Client: The target is a MoaD family protein from the TACK group: MRVNVKFHAFYKDVAGTDHVTFEMPEGSTVLDLLRAIEERFEGFRGKLIDRKVGSRSYILVRRGEWPGMEDALEDGDEFSLFPPLGGG

My starting minibinder is: SITLEEALERLDEIEQEQLERLDRIRAEVAAEGLSVDDVDLAIRQAKETFDDLRDYFREGRDYYSNEEVERIRNHTTGELDAFRDRLLN

The predicted pose of the binder on its target:
């Protein structure tokens, strides 16, 4: 299944692009997507996945909703990723 | 619910609040004799983030809830509290 991620603000510089499309296995979760972003983009490595991440550093949204880490991905999903104020 | 125009005005207000908070952090950091470069970078990056948040809202819906906008205020305030702590503690 195909999942789209849009990078906002200075995360565009961290990624080196403003968007990416991933081909994800069926049954993949939001956590799996975050792992895929870290693997593909060196600038995110170690920054998106922490057991405490969902409570603090960046904003991840899907269609105006802030998804949980264990939420399932769906084909054609679009996520937007905003960096924290104060850097990250 | 509020209109898109009202939501954008709220994001402008939130941005101003957070820029004022950053100005206070800058003053505290300077008073400790520490470099303010990280704070000056954070100010520039905050403006960029709010520009993109407004664009995201413009592309999303004609109406928003107060809860959605307040979530952004609360989250960004927490981010700056953590930023201040990293710089001063």
């Amino acid at each position: 299944m195909r999942v789209n991620v849009k990078f906002h603000a200075f995360y565009k510089d961290v990624a080196g692009t403003d968007h990416v499309t991933f081909e994800m296995p069926e049954g993949s979760t939001v956590l799996d997507l975050l792992r895929a972003i870290e693997e593909r983009f060196e600038g995110f490595r170690g920054k998106l996945i922490d057991r405490k991440v969902g409570s603090r550093s960046y904003i991840l949204v899907r269609r105006g909703e802030w998804p949980g880490m264990e939420d399932a991905l769906e084909d054609g999903d679009e996520f937007s990723l905003f960096p924290p104020l104060g850097g990250g | 619910s509020i209109t898109l125009e009202e939501a954008l005005e709220r994001l402008d207000e939130i941005e101003q609040e957070q820029l004022e908070r950053l100005d206070r952090i800058r003053a505290e950091v300077a008073a400790e004799g520490l470099s303010v470069d990280d704070v000056d970078l954070a100010i520039r990056q905050a403006k960029e983030t709010f520009d993109d948040l407004r664009d995201y809202f413009r592309e999303g819906r004609d109406y928003y809830s107060n809860e959605e906008v307040e979530r952004i205020r609360n989250h960004t305030t927490g981010e700056l509290d953590a930023f201040r702590d990293r710089l001063l503690n």

Consultant: All structures and outcomes here are computed, and none reflects a measured affinity.

Client: The first trial combines binder mutations Q18M, H75F and A82D. Q18 touches target L85, H75 meets target I59 and W66, and A82 has no lasting contact. Would they impair recognition?

Consultant: Yes, predicted recognition falls sharply. M18 keeps L85 and F75 shifts to target S57, Y58, I59 and P84, but salt bridges to target K6 and K12 disappear. This trial alone cannot assign blame.

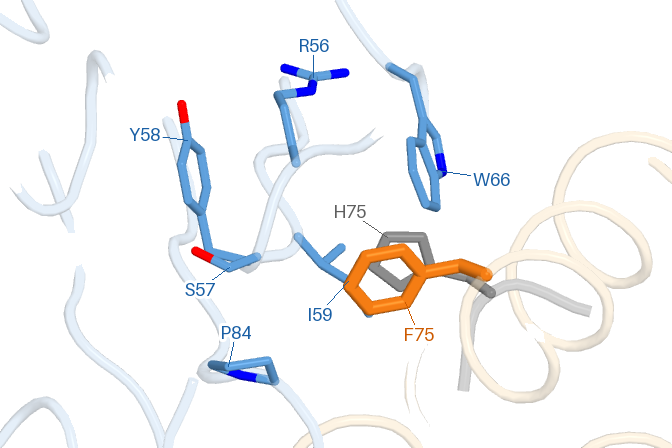
H75F beside target S57, Y58, I59, W66 and P84, with the old side chain gray, the new one orange and the target blue. Only one of the repeated predictions is pictured each time, with dashes for its possible hydrogen bonds; the text goes by what most predictions agree on, which may be fewer bonds.

Client: Would ordering just Q18M, beside target L85, give me a better binder?

Consultant: No, a far worse one is predicted. M18 only grazes target G86, while binder L80 loses L85 and binder R86 loses its hydrogen bond to G86. Glutamine may help position the target's tail.

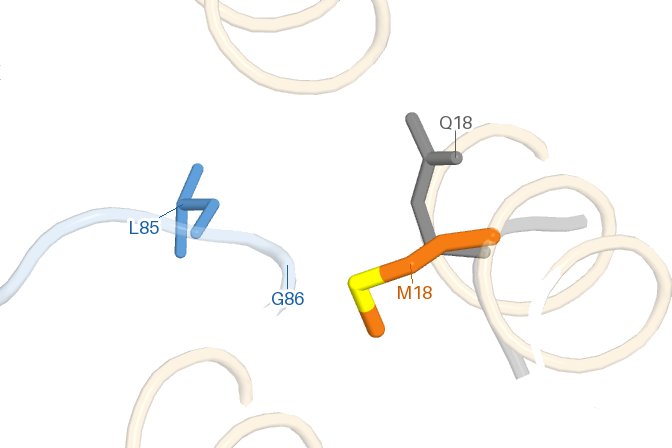
Q18M with target L85 and G86.

Client: True or false: T76N, also against target L85 on helix 3, would favor binding.

Consultant: False; predicted binding is about unchanged, so we keep T76. Asparagine still touches L85, suggesting that another small polar residue fits.

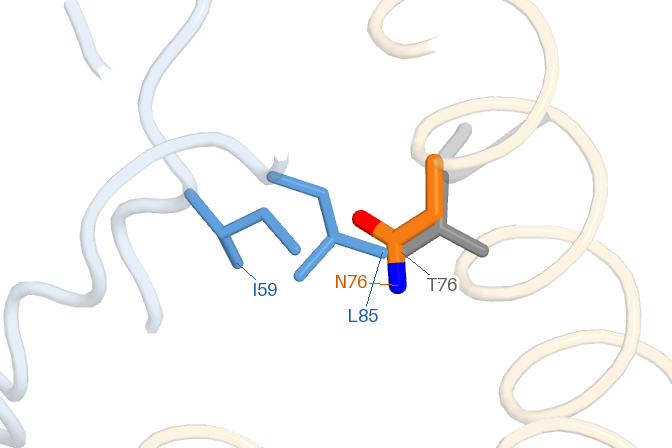
T76N with target I59 and L85.

Client: Suppose I say H75F alone, replacing the histidine against target I59 and W66, would impair recognition. True?

Consultant: True, predicted recognition is impaired. Phenylalanine keeps both partners and adds target S57 and Y58, so the contacts don't explain the drop.

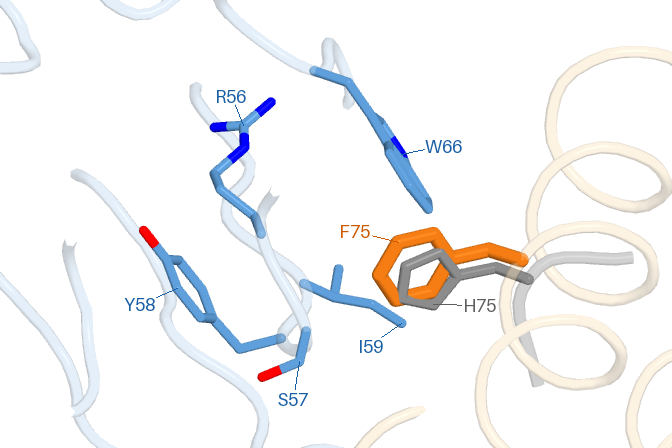
H75F with target R56, S57, Y58, I59 and W66.

Client: A46, on helix 2, only brushes target L85. Is A46F worth ordering?

Consultant: No, it models as far worse. F46 reaches L85, but binder Q18, T49 and F50 all lose it. The ring probably crowds the leucine out of its pocket.

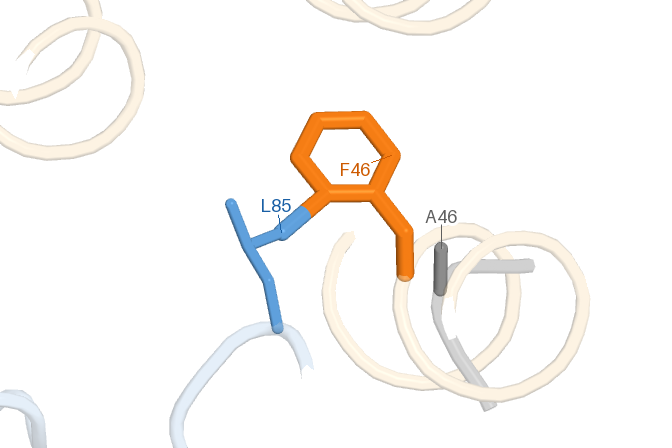
A46F with target L85.

Client: L53 rests against target F82. True or false: L53M would favor binding.

Consultant: True, by prediction, and L53M joins the parent sequence. Methionine touches the same F82; its flexible, nonpolar chain may fit the ring better.

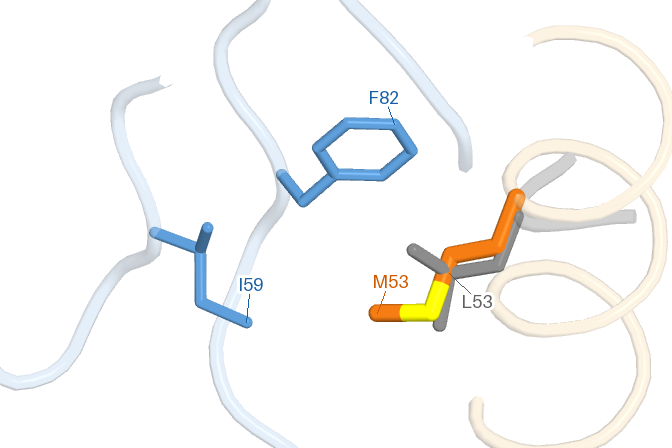
L53M with target I59 and F82.

Client: Next come R61N, H75V and E79V. Loop residue R61 skims target R63 and G64, H75 meets target I59 and W66, and E79 touches target P84 and hydrogen-bonds to the L85 backbone. Does recognition suffer?

Consultant: Yes, severely in the prediction. N61 has no lasting contact, V75 loses I59, and V79 stays against the tail but cannot make the hydrogen bond. Any of these could contribute.

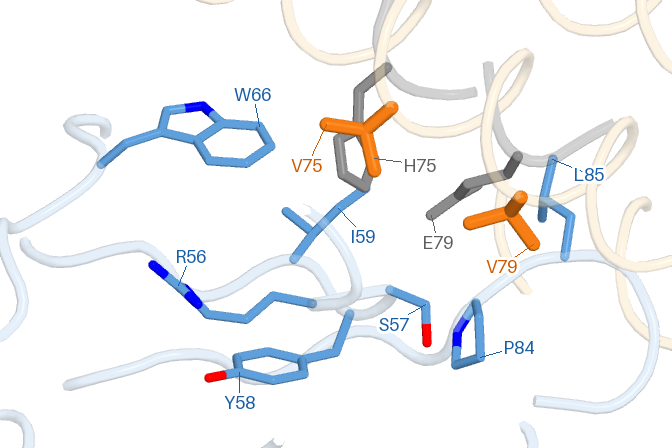
E79V and H75V with target I59, W66, P84 and L85.

Client: Q18 and L80 flank target L85. D52 touches target H8, hydrogen-bonds to the A9 backbone and pairs with K12. Would Q18V, D52E and L80R make a better binder?

Consultant: No, the prediction is far worse. E52 keeps the salt bridge, but hydrogen-bonds to H8 instead of A9. V18 and R80 both lose L85, which likely leaves that greasy side chain poorly enclosed.

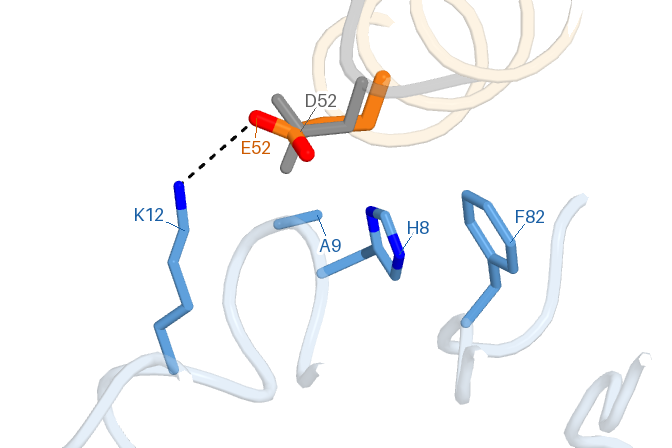
D52E with target H8, A9, K12 and F82.

Client: True or false: A46G, D52T and R61L would favor binding. A46 and R61 lightly touch target L85 and R63, respectively, while D52 holds target A9 and K12.

Consultant: False; they strongly disfavor predicted binding. L61 leans on R63, but T52 makes neither the salt bridge nor the backbone hydrogen bond. Glycine may also loosen helix 2, so the cause is uncertain.

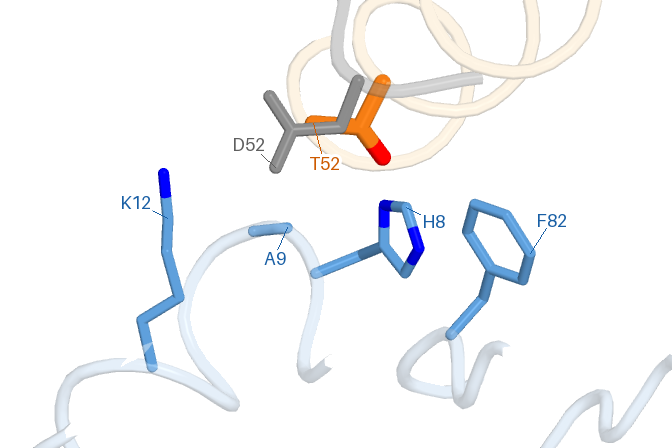
D52T with target H8, A9, K12 and F82.

Client: H75S changes the residue against target I59 and W66. It would impair recognition: true?

Consultant: True, and the predicted loss is large. Serine hardly reaches I59 and loses W66, so it is probably too small to cover this patch.

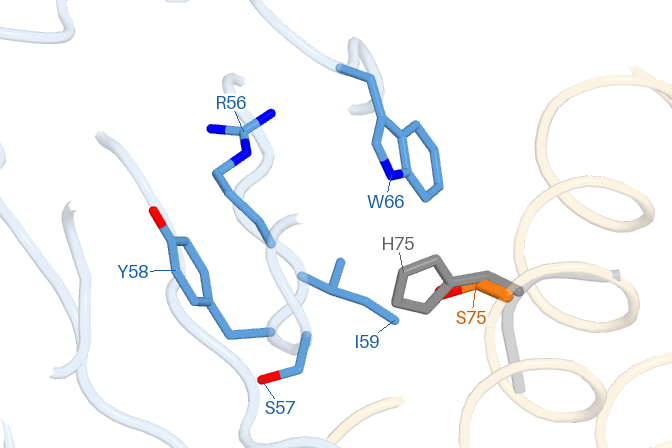
H75S with target R56, S57, Y58, I59 and W66.

Client: Should I order A46W, R71I and E79S? A46 brushes target L85, R71 lies against target W66, and E79 bonds to the L85 backbone.

Consultant: No, the predicted binder is far worse, with no reliable placement on the target. Crowding by tryptophan would echo A46F, but that is inference.

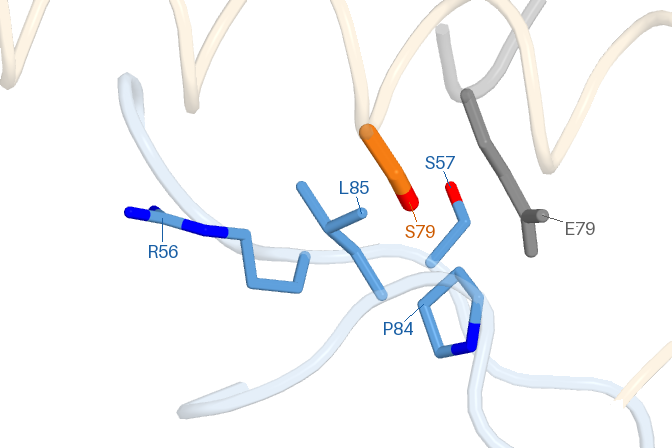
E79S with target R56, S57, P84 and L85.

Client: A46 and T49 border target L85, and R71 contacts target W66. True or false: A46R, T49K and R71F would favor binding.

Consultant: False; computed binding is much poorer, and the arrangement is too uncertain to read. Two long, charged side chains would plausibly be unwelcome beside a leucine.

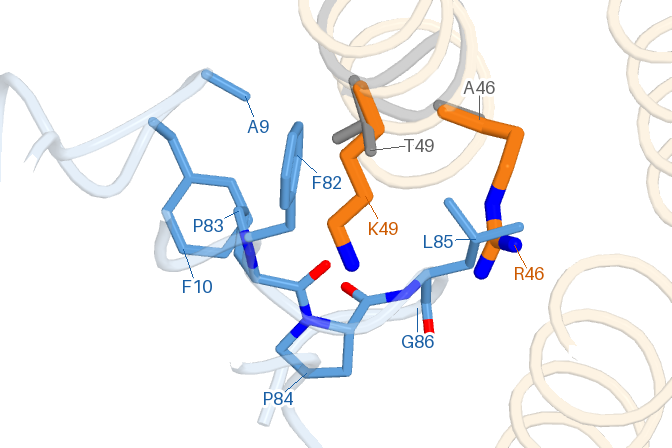
T49K and A46R, laid onto the parent's pose, with target A9, F10, P83, L85 and G86.

Client: E48 touches target A9. Would E48L impair recognition?

Consultant: Yes, predicted recognition declines. Leucine makes only glancing contact with A9, so it may add exposed nonpolar surface for little return.

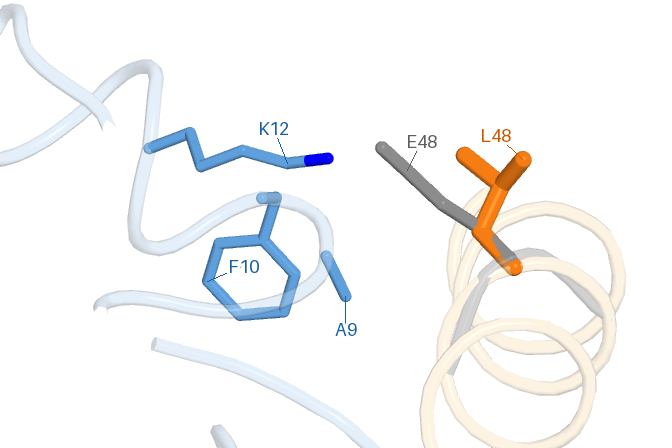
E48L with target A9, F10 and K12.

Client: Would T49H, D52L and E79A buy me a better binder? T49 touches target L85, D52 bonds to target A9 and K12, and E79 to the L85 backbone.

Consultant: No, a far worse one in the model, without a dependable bound structure. Leucine and alanine cannot supply those polar bonds, though no mutation is isolated.

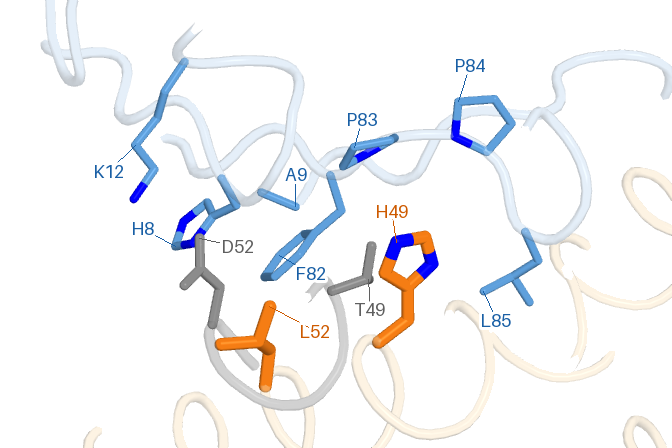
T49H and D52L with target H8, A9, K12, P83 and L85.

Client: M53 contacts target F82, while R58 and S65 have no steady partner. True or false: M53F, R58K and S65N would favor binding.

Consultant: False; they disfavor predicted binding. F53 keeps F82 and adds target I59, while K58 and N65 stay unengaged. The contacts offer no clear explanation.

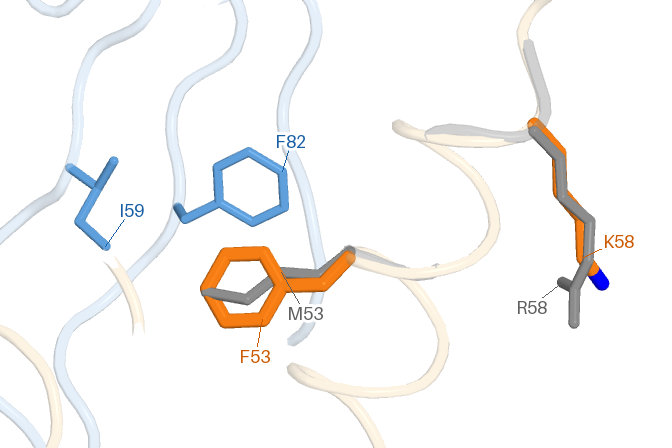
M53F and R58K with target I59 and F82.

Client: Q45, M53 and R71 rest on target F10, F82 and W66, respectively. Is it true that Q45E, M53N and R71F would impair recognition?

Consultant: True, greatly so by prediction, and no trustworthy complex emerges. All three aromatic contacts change at once; a short, polar asparagine seems a poor partner for F82.

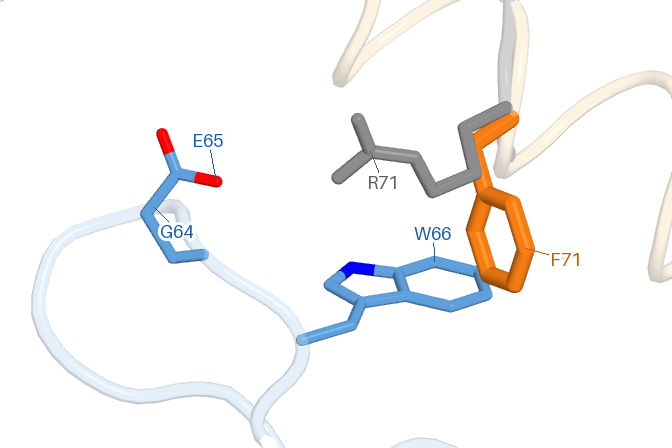
R71F, laid onto the parent's pose, with target G64, E65 and W66.

Client: What about ordering T49I, changing the threonine against target L85?

Consultant: Yes, that is a better predicted binder, and it becomes the parent sequence. Isoleucine keeps L85 and adds target A9 and P83. It is branched like threonine but larger and nonpolar, so it probably fills the space between them. Binder H75 also gains a hydrogen bond to the backbone of target R56.

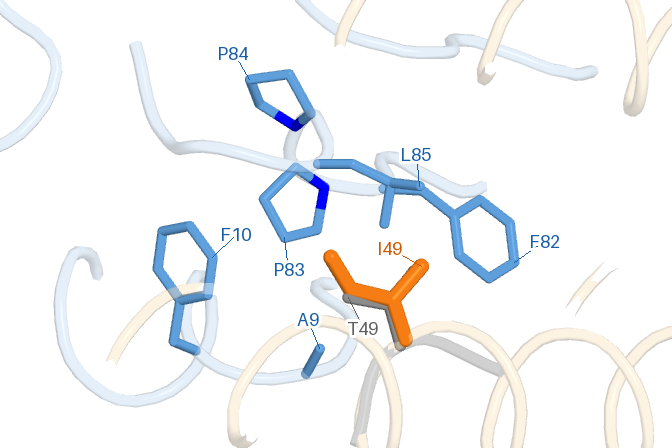
T49I with target A9, F10, F82, P83, P84 and L85.

Client: True or false: F50L, D52R and E79D would favor binding. F50 and E79 engage target L85, and D52 holds target H8, A9 and K12.

Consultant: False; predicted binding weakens. L50 and D79 preserve their contacts, but R52 merely touches A9, losing both polar bonds. Reversing the charge near K12 is the likeliest cause, though untested alone.

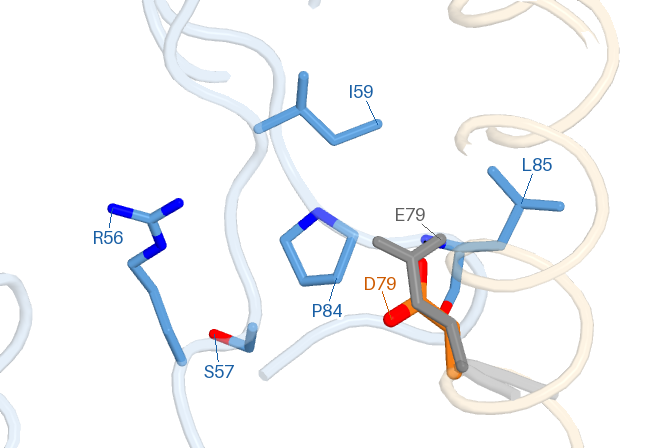
E79D with target R56, S57, I59, P84 and L85.

Client: Now take E48D, E68S and H75F. E48 touches target A9, E68 grazes target G64, and H75 contacts target R56, I59 and W66. Would these impair recognition?

Consultant: No; predicted recognition improves, and all three are carried forward. D48 and S68 make only faint contacts, while F75 spans target S57, Y58, I59 and W66. Binder Y56 and Y63 newly engage target R63. H75F hurt by itself in the starting design, so the gain may depend on its companions or the changed parent sequence.

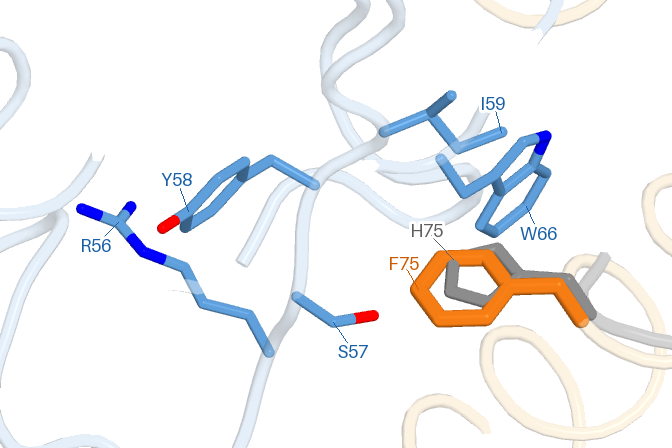
H75F with target R56, S57, Y58, I59 and W66.

Client: Which design is best overall?

Consultant: That last one, carrying E48D, T49I, L53M, E68S and H75F. It is predicted to bind far better than the start, with a confidently modelled interface: SITLEEALERLDEIEQEQLERLDRIRAEVAAEGLSVDDVDLAIRQAKDIFDDMRDYFREGRDYYSNESVERIRNFTTGELDAFRDRLLN

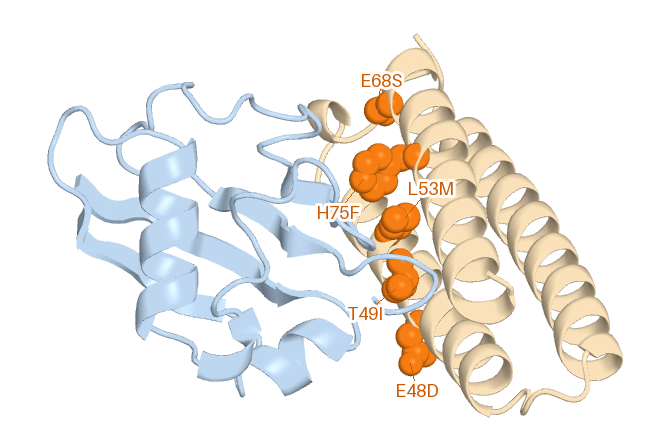
The final complex, with the target pale blue, the binder pale orange and the side chains that differ from the start as orange spheres.

Client: So what does this target want?

Consultant: The predictions favor a snug pocket for target L85, lined by binder Q18, I49, F50, T76 and L80, with a small alanine at 46. Binder E79 and R86 hydrogen-bond to the tail's backbone, and F83 rests against target G86.

Along helix 2, they favor nonpolar isoleucine at 49 and flexible methionine at 53. Binder Y56 covers target V61, S80 and F82, and Q45 meets target F10. The acidic D52 and E59 pair with target K12 and K6. On helix 3, R71 lies against target W66, and position 75 seems to need a ring, histidine or phenylalanine depending on context.

They argue against bulk at 46, methionine at 18, leucine at 48 and small residues at 75. Replacing D52 or E79 always accompanies a predicted loss, though only in combinations, so both are safest kept.